Fitting a helical minibinder to a bacterial aminotransferase

A phenylalanine sits in a helix of this bacterial aminotransferase, offering a flat, oily ring in a binding site that also holds many charged side chains. Our binder is a 76-residue miniprotein with two helices joined by a loop.

The target sequence: MEYRITRTVRNQPRVSYALGTETPPCEVDCGEGVNVELASPAARRAFAALDFNMCASYPHANGLKEAIAAYWKDHAALGNENIVLTEGSVSGLYLVNRLFLEPGDRVLGGASLFFEYGADVRLHGGFFETVPLKAEEDYRFSAARFAAALSPRFKLAAFDNPNNPTGQAVPPAALEEILAAAREANVCVLVDEAYGDYVPRGRSAVSLFDAYDNLLVARSFSKGFGLAGLRAGYLLLPPKLAAAANTLSNPYAVSSLSRRVAAAALSEPEFLDELRARTAAAKKSLMRPWRHLSFAHTTDSVAICMVVHADSNVDLVREFARRGVRAVSCEGFAGRNAARLRVPIGPRLEKVLTAMERIDAGQ

The starting binder: LKEEQKRLDKKLHNLWKQEIEALKELHRVNGSPDAGSPEGKARDKALRERIEVLQAQQMEVMEKLEVVEEEMEAAQ

Predicted starting complex, target first:
Amino acid sequence: MEYRITRTVRNQPRVSYALGTETPPCEVDCGEGVNVELASPAARRAFAALDFNMCASYPHANGLKEAIAAYWKDHAALGNENIVLTEGSVSGLYLVNRLFLEPGDRVLGGASLFFEYGADVRLHGGFFETVPLKAEEDYRFSAARFAAALSPRFKLAAFDNPNNPTGQAVPPAALEEILAAAREANVCVLVDEAYGDYVPRGRSAVSLFDAYDNLLVARSFSKGFGLAGLRAGYLLLPPKLAAAANTLSNPYAVSSLSRRVAAAALSEPEFLDELRARTAAAKKSLMRPWRHLSFAHTTDSVAICMVVHADSNVDLVREFARRGVRAVSCEGFAGRNAARLRVPIGPRLEKVLTAMERIDAGQ
Amino acid sequence: LKEEQKRLDKKLHNLWKQEIEALKELHRVNGSPDAGSPEGKARDKALRERIEVLQAQQMEVMEKLEVVEEEMEAAQ
């Protein structure tokens, strides 16, 4: 049988299952950006109340869309016509690519997106260009540099906010600079807010949604909400764009079970205030003077950060692993002397601090 | 025709690998302490120009693949 699959798929190197294979056992897993430490009380109650008979029903009700609109009511005038449910925020990013991209199209993006998101751009025959973060600027996101790179040659622009791996959030005024420049170039801007619940709603790109008709936002229940296993997320789109996206979307995306639990979490979001406060306190304990360790610019409430060793020859992920801490490689975004940590808010924080003390001392 | 398709597929794969390595190097250069120096800026510019050339070459190969595959389909 000759399988006549598309040219881009035949030529795409596999992100193999080996990349997700077993890692050595670790005492503290700082690798995932998911809140595993402070559960949503409402989500927990809704999960406990699930009826097995719900498994037999397609998800016909729009309760999750109504809950999303209510969650954002003080920041944007959203209705069901703005909201497309997705299987996590990642499938939302892919849906936008499918909506916009034709072979040869170009996407301007943040450096952190080039690996996974950039691979999806390529599956559509497109090309991904990045605006790198600079070590000399402490890896600060530069709205001016991103805006200066925009032009009509791009079909779409994309970046994450907060940024993975640095954990920095872009102020709304800086987002507005990008959105204005993109509008002049007739470019839509896709903001990946997978980590968005680690900052207050007023600091989200969603707060600009009513003012900018070229703004697209992807949200997730995976990170701050701690509901990664639900595979629940959404896109916020202008109504004409959401209508077009619905010709491509699965109308039954996100199971009835996941919709129920996610909607409950949105109805009582106050635990996120505690999450942000405890995250900030934990990050403050890491943000002390070190001899050889430093941090990329980072927002205190966002659980992830990028640690950098002054000696460029140090494999920082390996040094953490030797001391029982799993961290994520930042190679390809920065040097191998950088690693991303999800900062624990519980007792495991002390183990991370001890590991950092030993690494800093050369022990 | 099938041999030409395989040749173009391999060429496209290799061009993509070269682009990814150039992008990684671009990020490494901008992550370096001397990124702002005249030498760092020159390397940034050279890498961006190389990436653009690699992308143009990939587009050409994709267009050739489209033609070859249309000819293969018409011959059936």

That phenylalanine is the target's F114. The binder's first helix runs past the target's N11, P13 and F114 toward P132, while its second helix meets the target's F127 and R7. Nothing here is measured in an experiment: both the structures and the effects on binding are computed predictions. Every replacement is made in the binder, and each mutant is built on and compared with the best design so far.

What does R to Y at position 48 do? This arginine in the second helix only grazes the target's T130 and P132. Predicted binding is essentially unchanged, so the arginine stays. The tyrosine makes a hydrogen bond to the backbone of T130, which may be worth little more than the bonds to water it replaces.

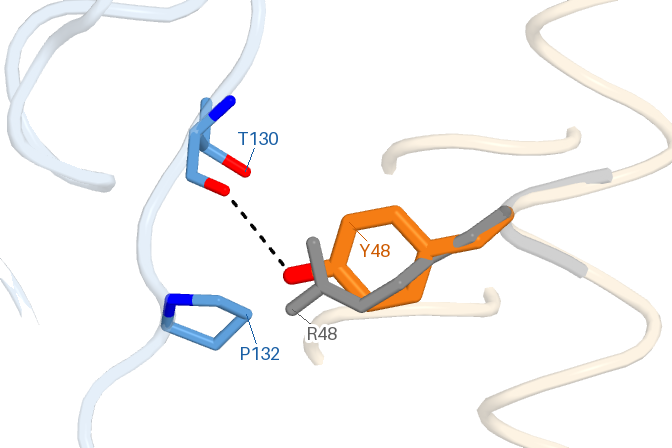
R to Y at position 48, with the old side chain in gray, the new one in orange, and the target's T130 and P132 in blue. Here and below, any dashes link polar atoms that lie close in one sampled model; the description keeps to bonds found in a majority of the models.

What about K to E at position 2, S to A at position 32 and Q to I at position 55 together? In the first helix, the lysine forms a salt bridge with the target's E2. The loop serine brushes the target's A135 and E136, and the second-helix glutamine hydrogen-bonds to the target's R106 and rests against F127. Predicted binding stays about level, and none is kept. The new glutamate faces a like charge, the alanine hardly reaches A135, and the isoleucine lies against R106 and F127, while the binder's E52 gains a salt bridge to R106. Gains and losses may cancel.

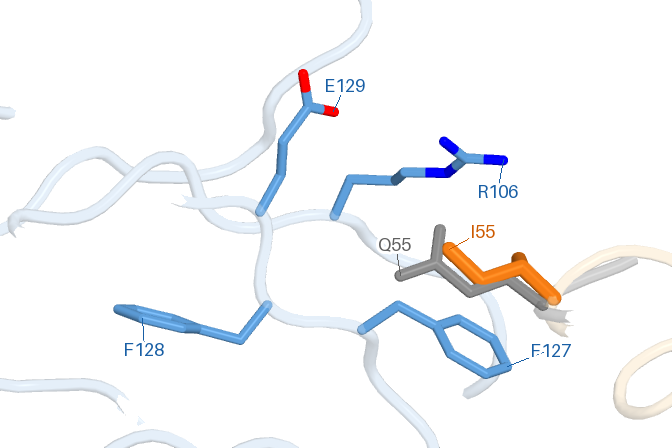
Q to I at position 55, with the target's R106, F127, F128 and E129.

How does L to A at position 65 fare? This second-helix leucine leans on the target's R7. There is no real change in predicted binding, and leucine remains. Alanine still reaches R7, and the binder's L12 now touches it too, so bulk here seems dispensable.

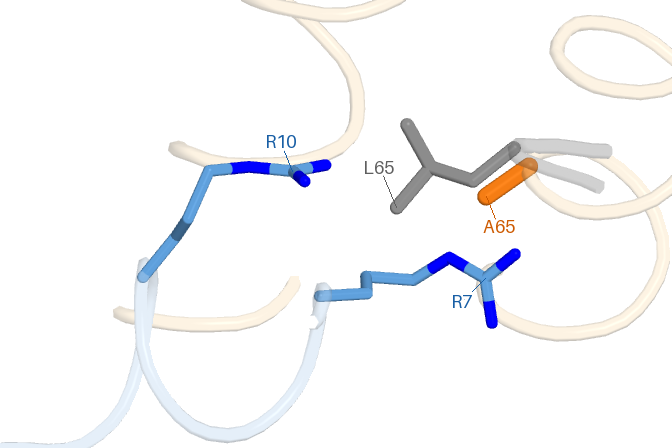
L to A at position 65, beside the target's R7 and R10.

What follows from D to Q at position 9? The aspartate, in the first helix, forms a salt bridge with the target's R10 and both touches and hydrogen-bonds to N11. Predicted binding is about the same, so aspartate is retained. Glutamine keeps the hydrogen bond but loses the salt bridge. A new one between the binder's E66 and the target's R7 may compensate.

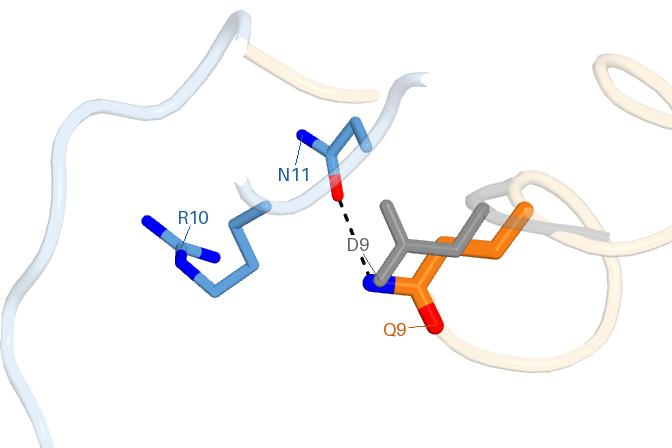
D to Q at position 9, with the target's R10 and N11.

What happens with H to W at position 27? This first-helix histidine nestles among the target's A111, F114, P132, G332 and F333, with hydrogen bonds to T130 and the G332 backbone. The mutant leaves predicted binding roughly unchanged and is set aside. Tryptophan gives up the hydrogen bonds and the F114 contact, though its broader ring may make up for them by covering the rest of the pocket.

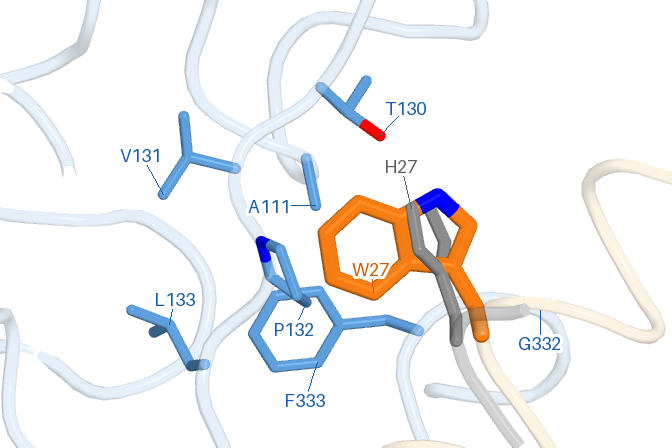
H to W at position 27, among the target's A111, T130, P132, G332 and F333.

And H to V at position 27, in that same pocket? Predicted binding again holds about steady, and histidine stays. Valine touches only the target's F333, and the binder's N30 loses its backbone hydrogen bond to the target's A135. The contacts do not explain why so much can go at so little cost.

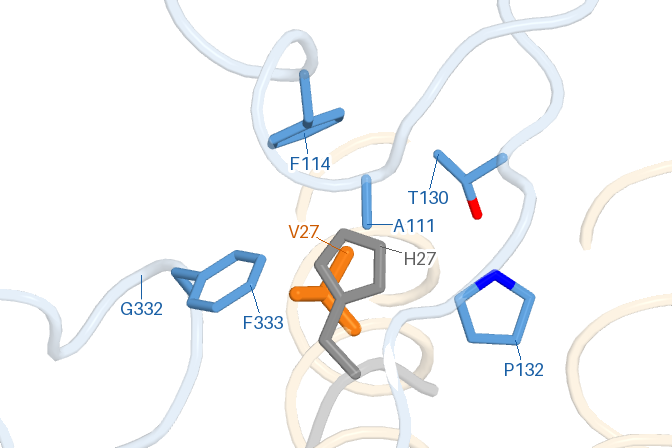
H to V at position 27, with the target's A111, F114, T130, P132, G332 and F333.

Does E to D at position 69 matter? Late in the second helix, this glutamate lies against the target's R7 and forms salt bridges with R7 and R10. Predicted binding is effectively unchanged, and the replacement is dropped. The shorter aspartate keeps both bridges, though it no longer lies along R7.

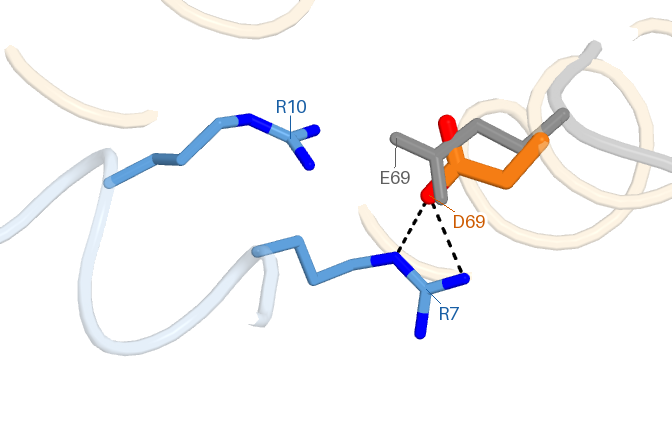
E to D at position 69, with the target's R7 and R10.

What comes of A to G at position 35? This loop alanine makes only glancing contact with the target's E136. Predicted binding is improved, and the mutant becomes the best design so far. Glycine's contact is just as faint, so the interface offers no explanation. Glycine allows backbone angles that alanine disfavors, which might help the loop settle.

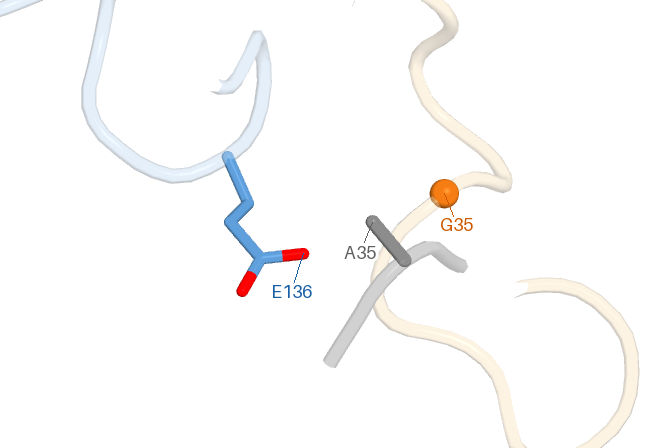
A to G at position 35, near the target's E136.

How about W to Y at position 16? In the current design, this first-helix tryptophan covers the target's T8, N11, Q12 and P13. The replacement improves predicted binding and is carried forward. Tyrosine keeps N11 and P13 and reaches the target's R122, which the binder's I20 now touches as well. The smaller ring may help the helix sit against R122, at least in this version of the binder.

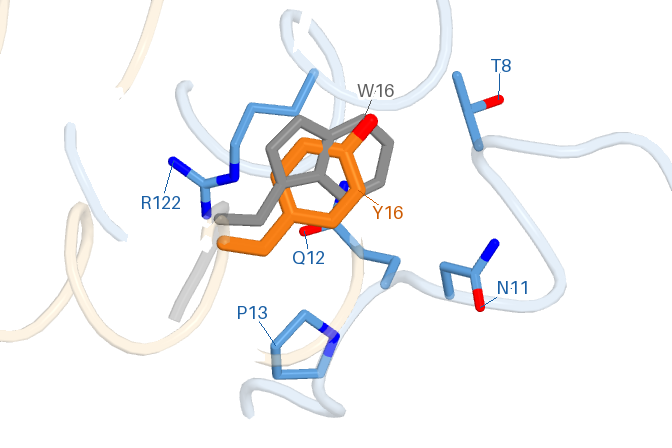
W to Y at position 16, with the target's T8, N11, Q12, P13 and R122.

What does E to Q at position 69 bring? The glutamate still pairs with the target's R7 and R10. Predicted binding hardly moves, so glutamate stays. The neutral glutamine has no lasting contact with the target, but the binder's M62 now touches R7 and makes a backbone hydrogen bond with it, perhaps offsetting the loss.

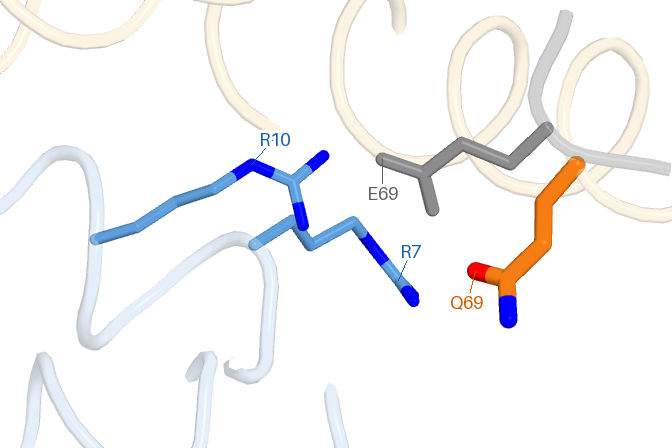
E to Q at position 69, beside the target's R7 and R10.

What is the effect of G to A at position 31? At the end of the first helix, this glycine's backbone hydrogen-bonds to the target's Y139. Predicted binding is much the same, and glycine is kept. Alanine preserves that bond and adds a contact with the target's A334, apparently too small to matter.

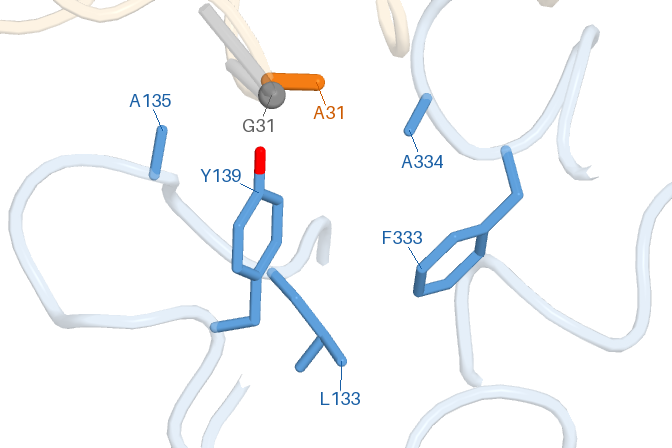
G to A at position 31, with the target's L133, A135, Y139, F333 and A334.

Where does E to A at position 69 lead? It replaces the same glutamate that bridges to the target's R7 and R10. Predicted binding remains essentially unchanged, and alanine is not adopted. It finds no stable partner, while the binder's E66 forms a salt bridge with R7. Neighbors seem able to cover for this position.

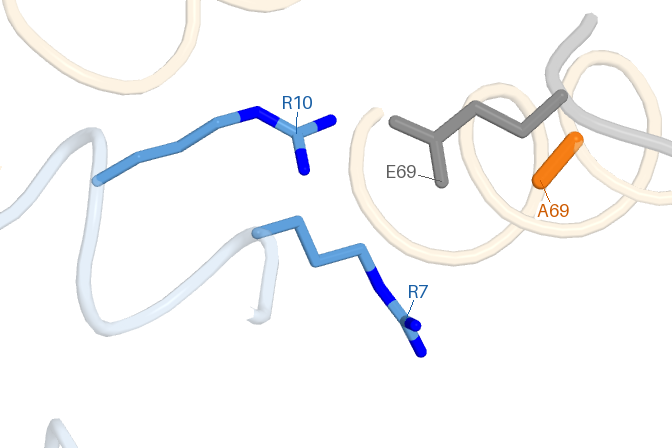
E to A at position 69, near the target's R7 and R10.

What if K to M at position 24, Q to F at position 55 and M to K at position 59 are combined? The first-helix lysine touches the target's F114 and F115. In the second helix, the glutamine hydrogen-bonds to the target's R106, and both it and the methionine rest on F127. Predicted binding is improved, and all three enter the best design so far.

The binder's M24 now lies on the target's F114, its F55 meets the target's R106 and F127, and its K59 just skims F127. The binder's I20 also reaches F114, and its E19 and E52 gain salt bridges to the target's R122 and R106, respectively. Nonpolar side chains plausibly suit these aromatic patches, but no single replacement can take the credit.

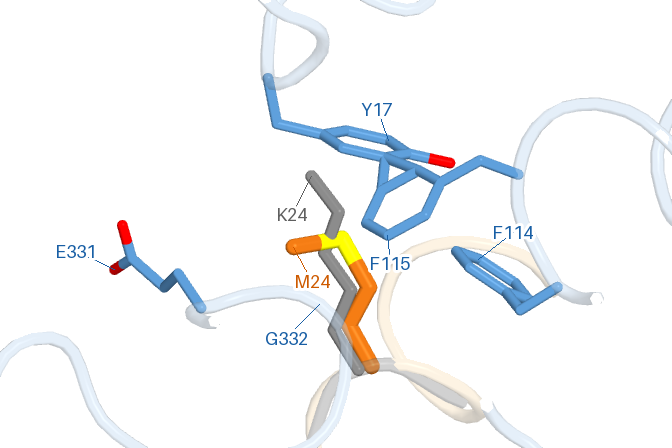
K to M at position 24, with the target's Y17, F114, F115, E331 and G332.

How do D to L at position 9, F to V at position 55 and E to F at position 69 fare together? The aspartate engages the target's R10 and N11, the phenylalanine its R106 and F127, and the glutamate its R7 and R10. Predicted binding is greatly reduced, and the mutant is discarded. It cannot be placed reliably on the target, so its contacts are unknown. Each acid could be replaced alone in earlier designs, but swapping both for oily residues may leave the arginines short of partners. The smaller side chain at position 55 could also contribute.

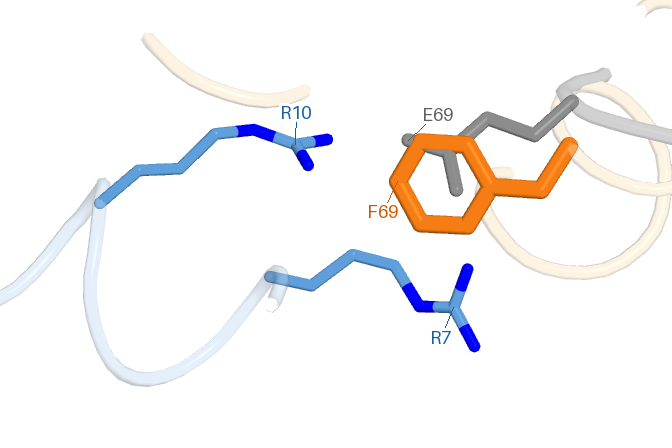
E to F at position 69, with the mutant overlaid on the earlier design's pose beside the target's R7 and R10.

What does Y to W at position 16 do at this stage? The tyrosine touches the target's N11, Q12, P13 and R122. Predicted binding is about unchanged, and tyrosine stays. Tryptophan trades R122 for the target's T8, while the binder's K59 and M62 settle against the target's F127. Tyrosine's earlier advantage seems to depend on the surrounding sequence.

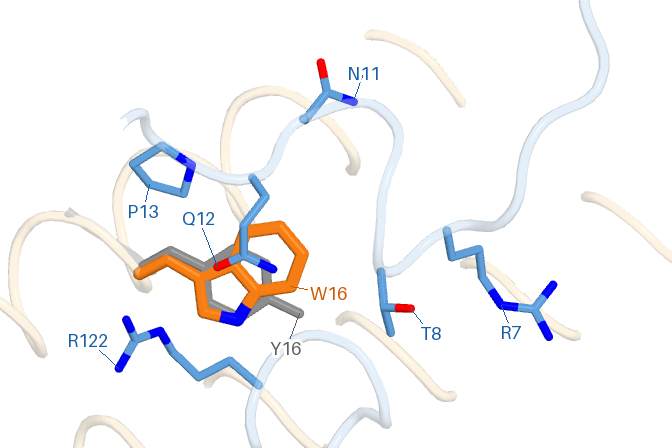
Y to W at position 16, with the target's R7, T8, N11, Q12, P13 and R122.

And Y to T at position 16, replacing that same ring against the target's N11, Q12, P13 and R122? No clear shift appears in predicted binding, so tyrosine remains. Threonine touches only P13, but the binder's M24 gains the target's F115, and its K59 and M62 again meet the target's F127. These contacts may stand in for the ring.

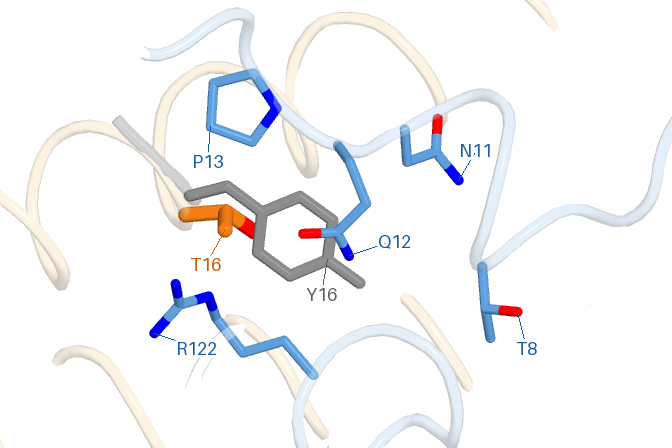
Y to T at position 16, with the target's T8, N11, Q12, P13 and R122.

Does L to M at position 12 make a difference? This first-helix leucine sits against the target's N11. Predicted binding is practically unchanged, and leucine is retained. Methionine makes the same contact, and the binder's H13 and I20 draw away from the target's N11 and P13, respectively, at no evident cost.

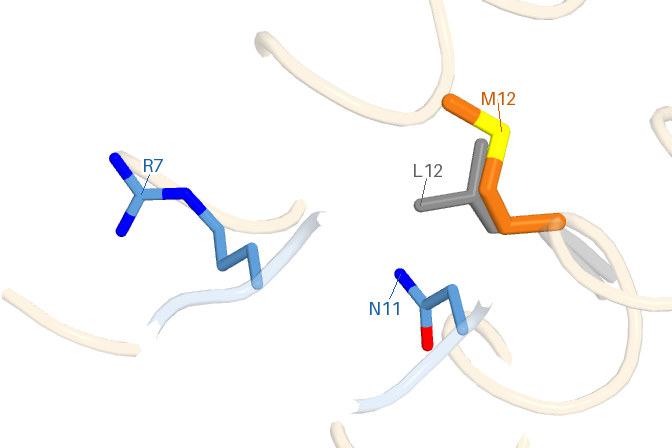
L to M at position 12, beside the target's R7 and N11.

The best design overall carries W to Y at position 16, K to M at position 24, A to G at position 35, Q to F at position 55 and M to K at position 59. Its predicted binding is greatly improved over the start, and its interface is modelled with confidence.

Its sequence: LKEEQKRLDKKLHNLYKQEIEALMELHRVNGSPDGGSPEGKARDKALRERIEVLFAQQKEVMEKLEVVEEEMEAAQ

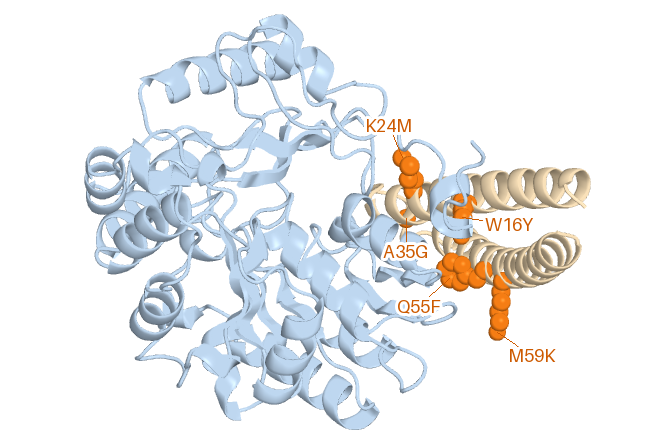
The whole final complex, with the target in pale blue, the binder in pale orange, and side chains that differ from the start as orange spheres.

For this target, the predictions favor a binder that meets the aromatic patches with nonpolar side chains: I20, L23 and M24 against the target's F114, and F55 against its R106 and F127. The binder's M24, F55 and K59 are supported only as a group. Glycine is favored over alanine at loop position 35. Tyrosine suits position 16 and histidine fills the pocket at position 27, though both positions can accept larger or smaller residues.

Around these patches, the predictions favor acids facing the target's arginines: the binder's D9 and E69 at the target's R10 and R7, its E19 at R122, and its E52 at R106. Either D9 or E69 can lose its charge alone with little predicted effect. The combination to avoid is making both hydrophobic while also shrinking the side chain at position 55.